# Shaping a minibinder against a Streptomyces Lrp/AsnC regulator

The target is an Lrp/AsnC family transcriptional regulator from Streptomyces, possibly a single domain of it: MEAEGDANCRAGQVIHQVECQPPGVARNTVHARLRRMAVEDALKPFSRRVDPAAPGYGLVAFMSLTMSQAEPESVHEGLLALPEVVEVHYTTGDADLLAHVVAKDTTDLHRITKAILAIDGVDRTSTAISLAEVIPYRPRSLLHRLANG

The starting binder has 77 residues: GPTVKFIRRFQVGELSAEMEVIARPEDADEVEDVLDDLAAEVRGAGDDEQEAMGILVTYLNYLSKTPKASVKLTMSR

Here is the predicted structure of the unmutated complex.
């Protein structure tokens, strides 16, 4: 009960809400829109951010990674081998990398997390689930501002 | 606004795991109940590392879909 090494602040009221419902899965509408946008004539070849996860990848996570030593090549190669890792950035702060990960469900995210932790040089992952894409990647908005400003 | 922070720690084989939840005071009891259920399920997994990790990821997702909480799962070697 309290022997679990709990080191947090507790309110002391008890609310129980355990539901086994999986998260929502991305729908066919997104897939149809991606198919239309894949008409290469209308988009520049480097617009990779308009290729979001294929249908069935409804779970999005952001993972901060900490590397044990200066092994960037091993980590880079390991992450590149995982197609579900759709982009990675070096960051400042407590972590070394921030990865954008897509998964079909929690079982899939578990598999991907285990695979990342198995990469030589990855010591720590810190995962947060994306609840919603409030503002999508939109460099065209910025380009319009710069062209008109 | 004011927030309450919860931290629960687990050992999954060679990995240390930490679930961190930041919630509003009015949601604290619900979060505490869910984290107690998480702890019970991880205990129930015993030495099954794959089951324990699956439970942790499942609860990460569940708590994250409760829109009143900020949730993070950290796994360390």
């Amino acid at each position: 009960m309290e022997a679990e090494g709990d080191a947090n602040c507790r309110a002391g009221q008890v609310i129980h809400q355990v539901e086994c419902q999986p998260p929502g899965v991305a729908r066919n509408t997104v897939h149809a829109r991606l198919r239309r946008m894949a008409v290469e004539d209308a988009l520049k070849p480097f617009s990779r951010r308009v290729d979001p996860a294929a249908p069935g990848y409804g779970l999005v996570a952001f993972m901060s990674l900490t590397m044990s030593q200066a092994e960037p090549e091993s980590v880079h190669e390991g992450l590149l081998a995982l197609p579900e890792v759709v982009e990675v950035h070096y960051t400042t702060g407590d972590a070394d990398l921030l990865a954008h990960v897509v998964a079909k469900d929690t079982t899939d995210l578990h598999r991907i997390t285990k695979a990342i932790l198995a990469i030589d040089g990855v010591d720590r992952t810190s995962t947060a689930i994306s609840l919603a894409e409030v503002i999508p990647y939109r460099p065209r908005s910025l380009l319009h501002r710069l062209a008109n400003g | 606004g004011p927030t309450v922070k919860f931290i629960r720690r687990f050992q999954v084989g060679e990995l240390s795991a930490e679930m961190e939840v930041i919630a509003r005071p009015e949601d604290a009891d619900e979060v505490e109940d869910v984290l107690d259920d998480l702890a019970a399920e991880v205990r129930g997994a015993g030495d099954d590392e794959q089951e324990a990790m699956g439970i942790l990821v499942t609860y990460l997702n569940y708590l994250s879909k409760t829109p009143k909480a900020s949730v993070k799962l950290t796994m360390s070697r």

The site combines a target helix, from T106 to A118, with a strand from D123 to S130. The binder's helix 2 lies across both, while its strand 3 pairs with the target strand. All structures and changes in binding described here come from computation, not from measurement. Each round tests a mutation against the reference, the best design so far, which is initially the starting binder.

## Strand 3 and the helices

The binder's L73, in strand 3, forms a backbone hydrogen bond with the target's T127. What does L73->Y do? Predicted affinity is far lower, and no reliable pose emerges. Tyrosine can make the same backbone bond, so the likely trouble is a ring too bulky for the space beside the paired strands.

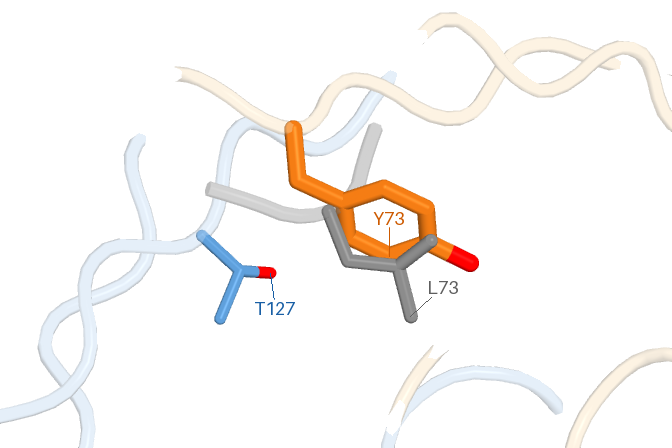
L73->Y near the target's T127, with the old side chain gray, the new one orange and target residues blue, as in all the close-ups. The close-ups each come from a single predicted structure, whose polar contacts are dashed; the text counts only contacts that most of the models share.

What about E30->W, in the binder's helix 1, where glutamate has no lasting contact with the target? The variant underperforms in silico. Tryptophan finds no partner either, though the pose shifts and the binder's R77 gains a hydrogen bond to the backbone of target I119. These contacts do not explain the loss.

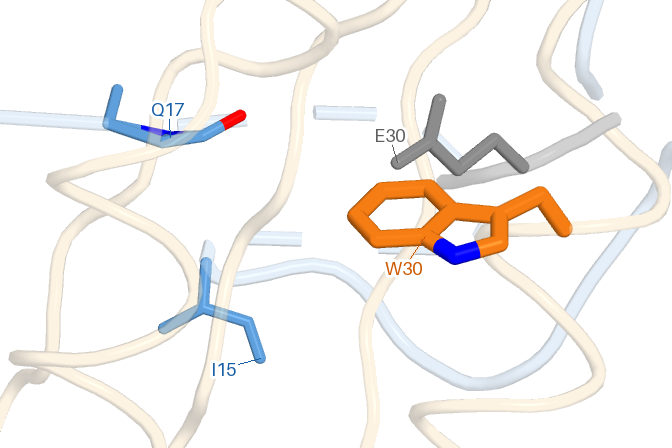
E30->W with the target's I15 and Q17.

In helix 2, V57 rests against the target's T106, L109 and H110. How does V57->D fare? It ranks far lower, and the binder cannot be placed with confidence. Aspartate is close to valine in size, but burying its charge against a partly nonpolar surface probably costs too much lost hydration.

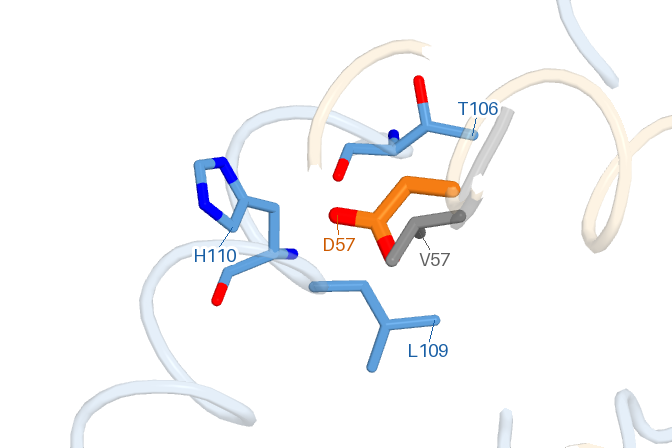
V57->D, laid onto the earlier pose, with the target's T106, L109 and H110.

Back at the binder's E30, which lacks a steady partner, what follows from E30->D? Predicted affinity is essentially unchanged. The pose shifts, and aspartate also stays free of the target. Together with the tryptophan result, this suggests that keeping a small or acidic side chain here is the safer choice.

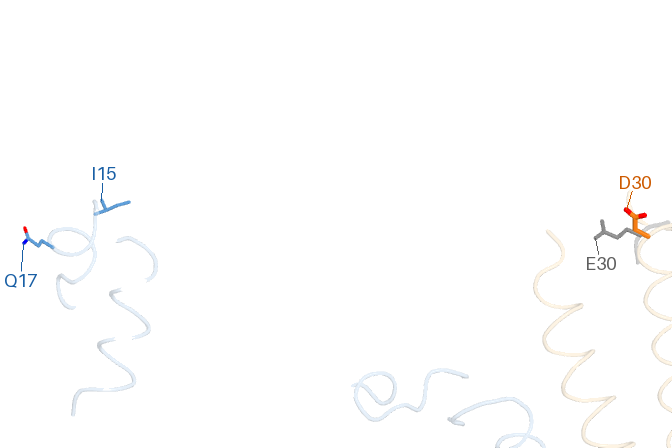
E30->D with the target's I15 and Q17.

Q50, in the binder's helix 2, leans on the target's H110. What happens when Q50->N shortens it by a carbon? The variant outperforms the reference in silico and replaces it. In a shifted pose, N50 hydrogen-bonds to the target's K114, so the shorter amide seems better placed to meet the lysine.

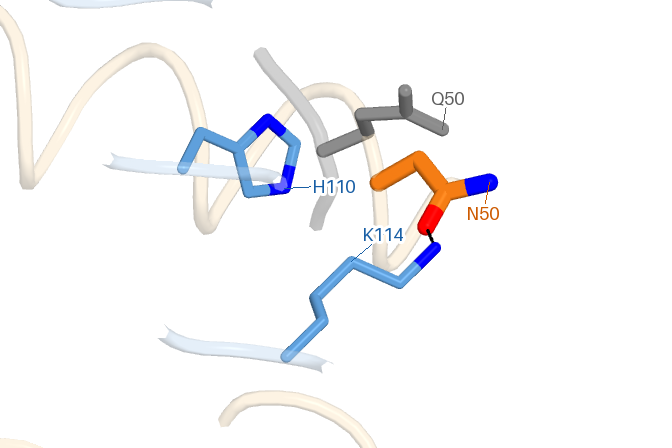
Q50->N with the target's H110 and K114.

Farther along helix 2, L60 nestles against the target's T127 and I129. What is the effect of L60->F? The predicted effect is strongly negative, with no dependable pose. Phenylalanine is also hydrophobic, but its rigid ring probably cannot fit where the branched leucine does.

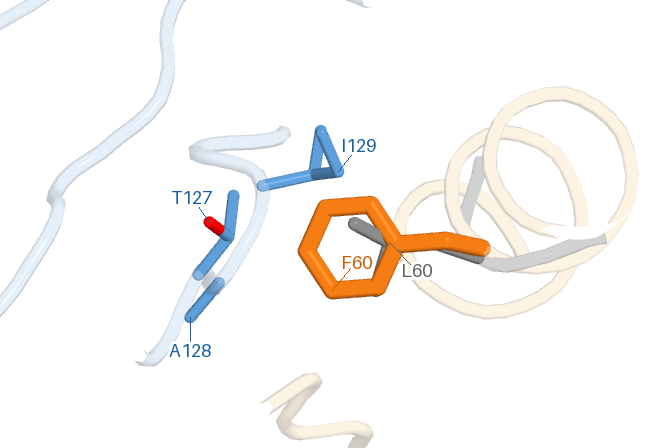
L60->F, laid onto the earlier pose, with the target's T127, A128 and I129.

## Strand 1 and the helices

D29, in the binder's helix 1, has no regular contact with the target. Does removing its charge through D29->Q matter? The variant ranks about level with the reference. The pose shifts, but glutamine gains no partner, so this charge appears to contribute little.

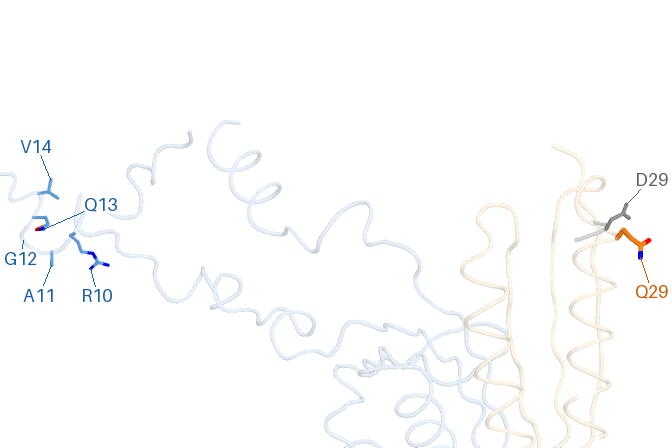
D29->Q with the target's R10, A11, G12, Q13 and V14.

The binder's I7, in strand 1, only grazes the target's G5 and D6. Where does I7->V rank? It comes out about even. The binder takes a different pose, in which valine has no steady contact, so the original touch was probably worth little.

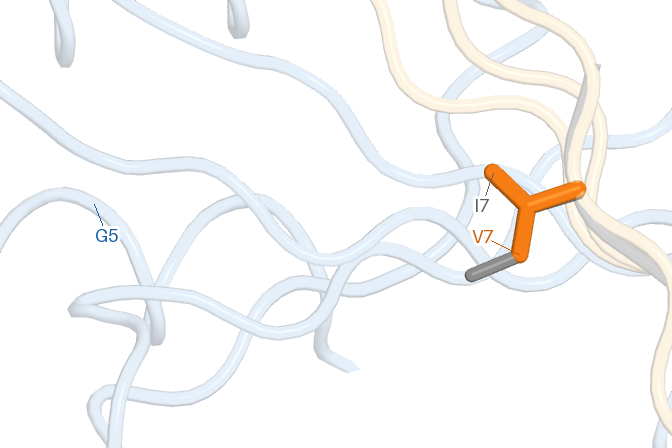
I7->V with the target's G5.

M53, in helix 2, lies against the target's H110 and K114. How does M53->R compare? Predicted affinity is lower. Arginine keeps both contacts but brings a positive charge close to K114, a likely source of repulsion. As the pose shifts, the binder's N50 gains a backbone hydrogen bond with H110 and its S76 meets R124, while V57 leaves T106 and R77 loses its backbone bond to D123.

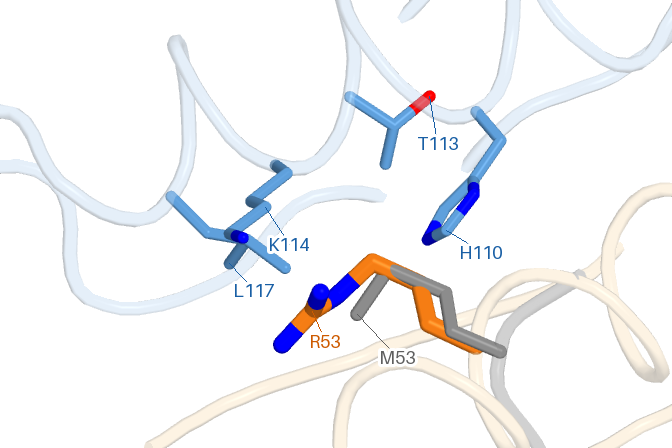
M53->R with the target's H110, T113, K114 and L117.

The binder's A28, in helix 1, makes no sustained contact with the target. What does the much larger side chain of A28->W bring? The predicted effect is neutral. The pose shifts, yet tryptophan finds nothing to hold, and bulk without a partner seems to add nothing.

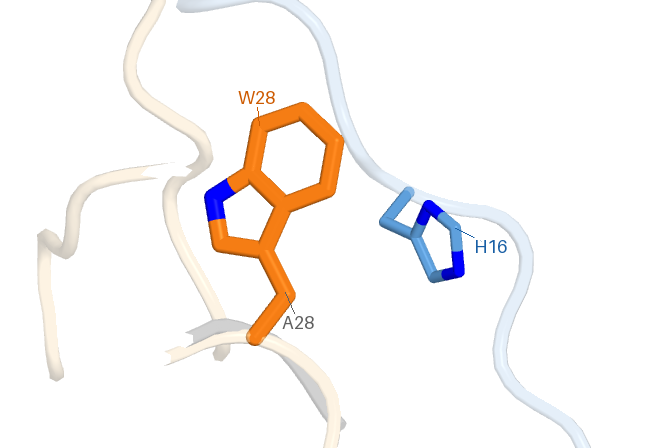
A28->W with the target's H16, the old binder laid onto the new pose.

Also in helix 1, E32 forms a salt bridge with the target's R10 and sits near the like charge of D6. What comes of reversing it with E32->R? The ranking hardly moves. In the shifted pose arginine has no lasting contact, so losing an attraction and a repulsion together may cancel out, or both may have been weak.

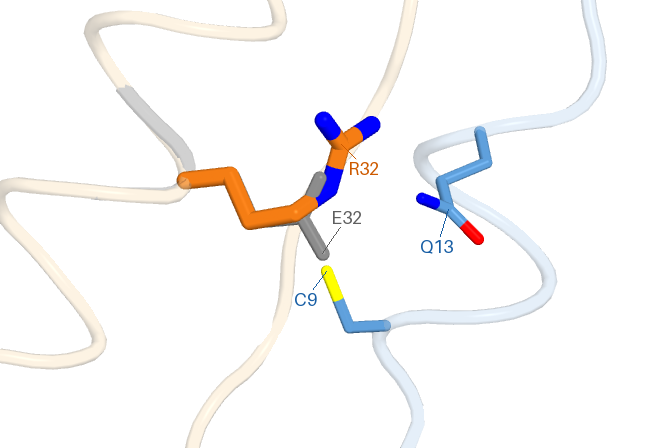
E32->R with the target's C9 and Q13, the old binder laid onto the new pose.

## The binder's strands

S76, in strand 3, brushes the target's D123 and R124. How is S76->R received? It performs much like the reference in silico. Arginine lies against R124, and the extra contact may be offset by their like charges. The pose shifts, and the binder's N50 gains a backbone hydrogen bond with H110.

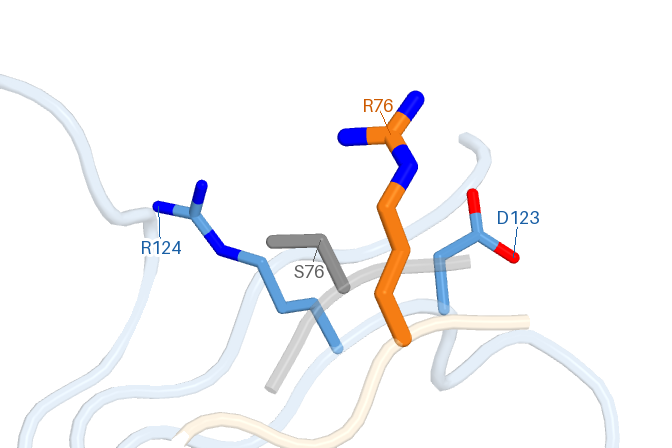
S76->R with the target's D123 and R124.

Returning to the binder's I7 and its faint touch on the target's G5 and D6, what does I7->L change? Predicted affinity stays about the same. Leucine just reaches the target's C9 in a shifted pose. As with valine, the exact aliphatic shape seems unimportant here.

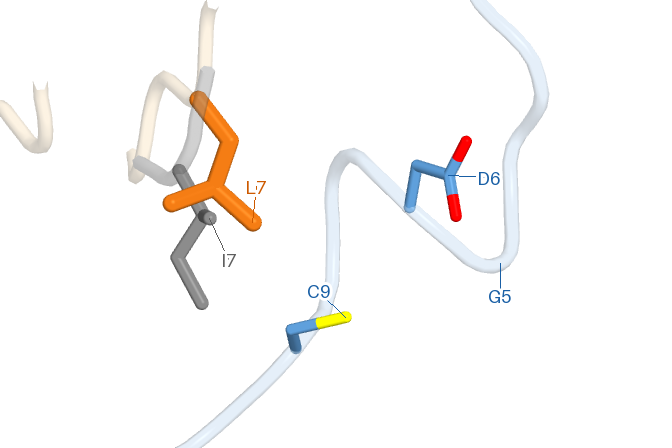
I7->L with the target's G5, D6 and C9.

And S76->P, at the strand 3 serine that lightly touches the target's D123 and R124? It underperforms badly in silico and yields no trustworthy pose. Since arginine is tolerated, the cause is probably the backbone. Proline lacks an amide hydrogen and distorts a strand, here between M75 and R77, which both anchor the binder to the target's backbone.

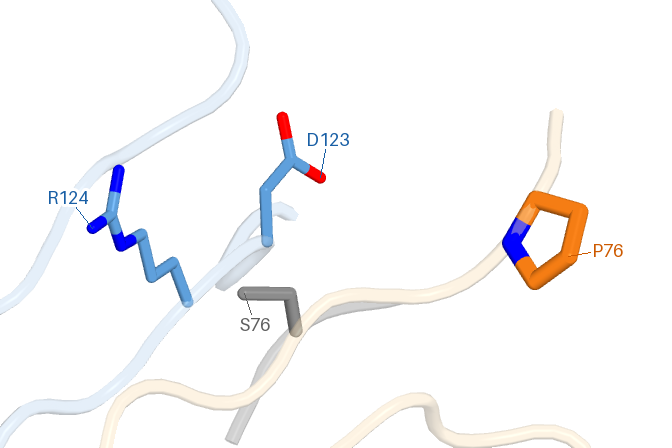
S76->P, laid onto the earlier pose, with the target's D123 and R124.

## Along helix 2

The binder's V57 sits on the target's T106, L109 and H110. What does trimming it with V57->A do? The variant ranks lower. Alanine reaches only T106. The shifted pose adds contacts from binder D37 to target A26 and from Y62 to L34, plus a hydrogen bond from E41 to H31, but these apparently do not compensate. With the aspartate result, this points to a need for both nonpolar character and enough volume.

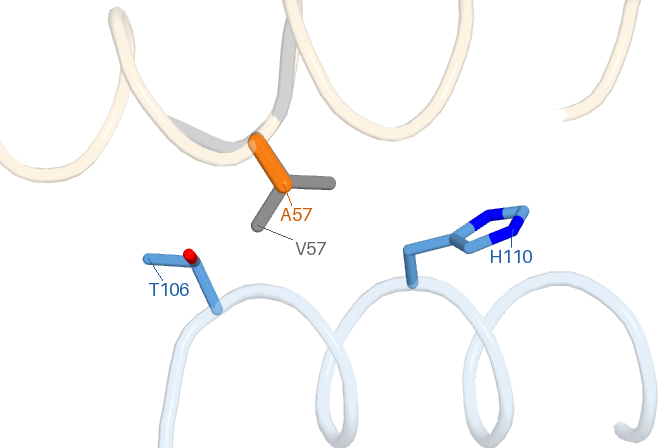
V57->A with the target's T106 and H110, the old binder laid onto the new pose.

What if L60->G removes the binder side chain that covers the target's T127 and I129? Predicted affinity is much lower. Glycine makes no steady contact, and the binder adopts a different pose. The packing is gone, and glycine may also loosen the helix. Since phenylalanine fares poorly too, this spot seems to need a close fit in size and shape.

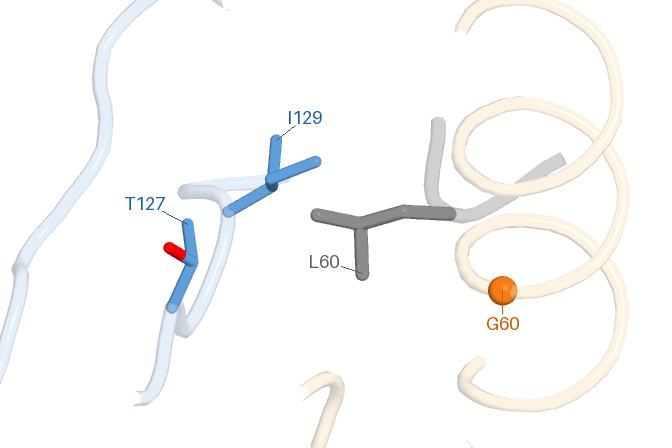
L60->G with the target's T127 and I129.

P67, at the end of the binder's helix 2, has no persistent target contact. What is the result of P67->Y? The predicted effect is positive, and this design, which keeps N50, becomes the reference. Tyrosine has no steady contact either, but the pose shifts. The binder's E49 now packs against and hydrogen-bonds to the target's H110 and forms a salt bridge with K114. Meanwhile N50 loses its bond to K114, and V57 draws away from L109 and H110. The benefit looks indirect, perhaps from a change in how the helix ends, and the contacts do not settle the cause.

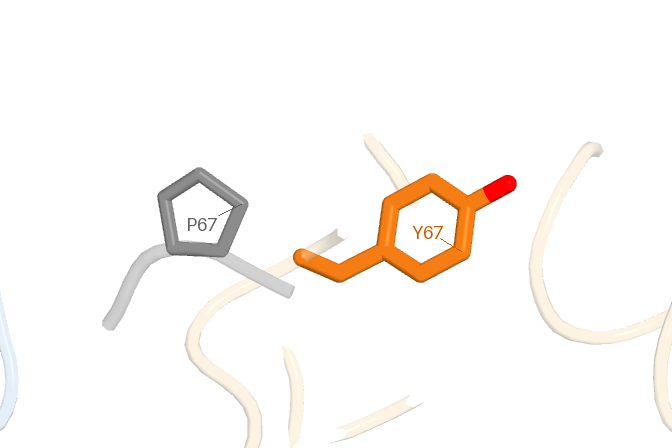
P67->Y, the old binder laid onto the new pose, with no target residue close enough to be drawn.

In this reference, the binder's N50 rests on the target's T107. What happens when N50->D turns the amide into an acid? The variant ranks higher and becomes the reference, with Y67 retained. In a different pose, D50 hydrogen-bonds with H110, including through the backbone, and lies against K114, forming a salt bridge. A short, negatively charged side chain seems well matched to this histidine and lysine.

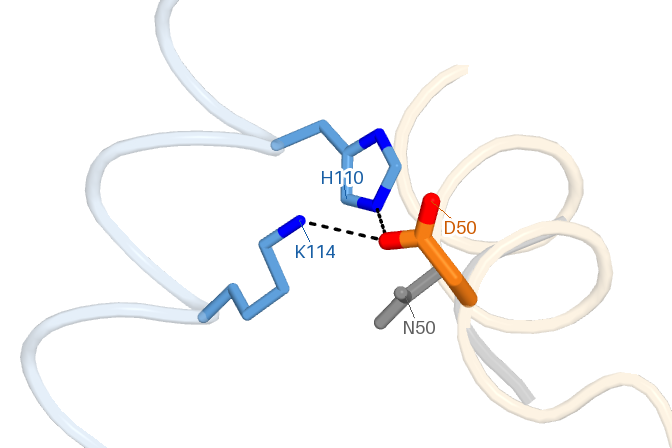
N50->D with the target's H110 and K114, the old binder laid onto the new pose.

The binder's M53 now spans the target's H110, T113 and K114. How does M53->N perform? It underperforms in silico. The pose shifts, and the short, polar asparagine reaches only H110. Arginine has the length but is charged, so the two results suggest that this surface prefers a long, nonpolar side chain.

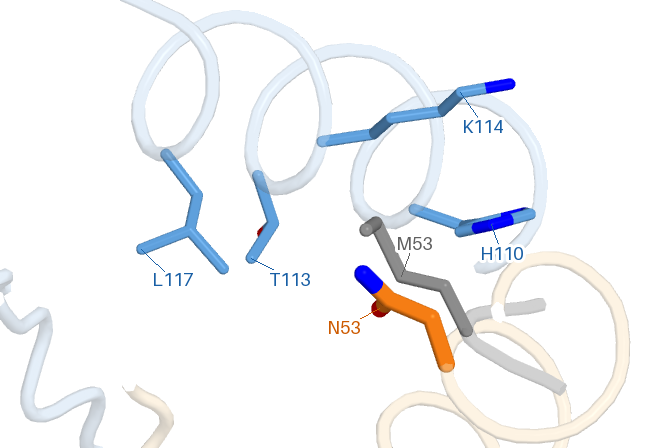
M53->N with the target's H110, T113, K114 and L117.

## The interface as a whole

The best design differs from the start by Q50->D/P67->Y. It ranks far higher, and its interface is predicted with confidence.

Its sequence is: GPTVKFIRRFQVGELSAEMEVIARPEDADEVEDVLDDLAAEVRGAGDDEDEAMGILVTYLNYLSKTYKASVKLTMSR

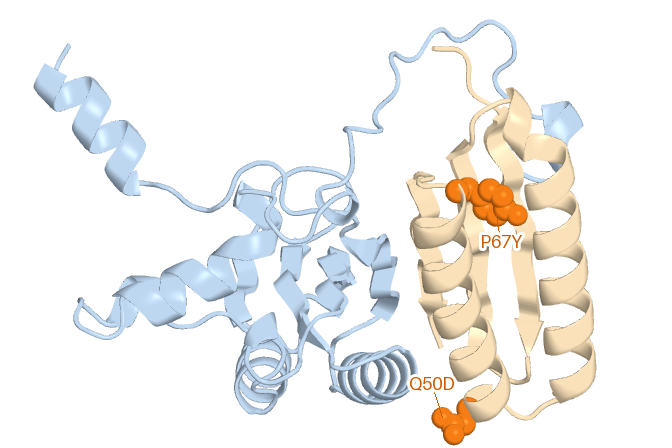
The final complex, with the target pale blue, the binder pale orange and the side chains that differ from the start as orange spheres.

The predictions favor a binder that covers the target's helix and pairs with its strand. On helix 2, they favor a short acid at position 50 facing the target's H110 and K114, and a long, nonpolar methionine at 53 across H110, T113 and K114. Valine suits position 57, against T106, L109 and H110, and leucine suits 60, against T127 and I129. Tyrosine is preferred to proline at 67, apparently for indirect reasons.

In strand 3, the binder's L73 and M75 make backbone hydrogen bonds with the target's T127 and T125, while T74 bonds to S126. The binder's R77 also bonds to the backbone of L117, and its K5 forms a salt bridge with E2. Of these, only position 73 is tested, and leucine is strongly preferred to tyrosine there.

The predictions argue against aromatic bulk at binder positions 60 and 73, charge at 53 or 57 of the kinds tried, smaller side chains at 53, 57 or 60, and proline at 76. The mutations tried in strand 1 and helix 1 bring no predicted gain, and tryptophan at 30 is unfavorable.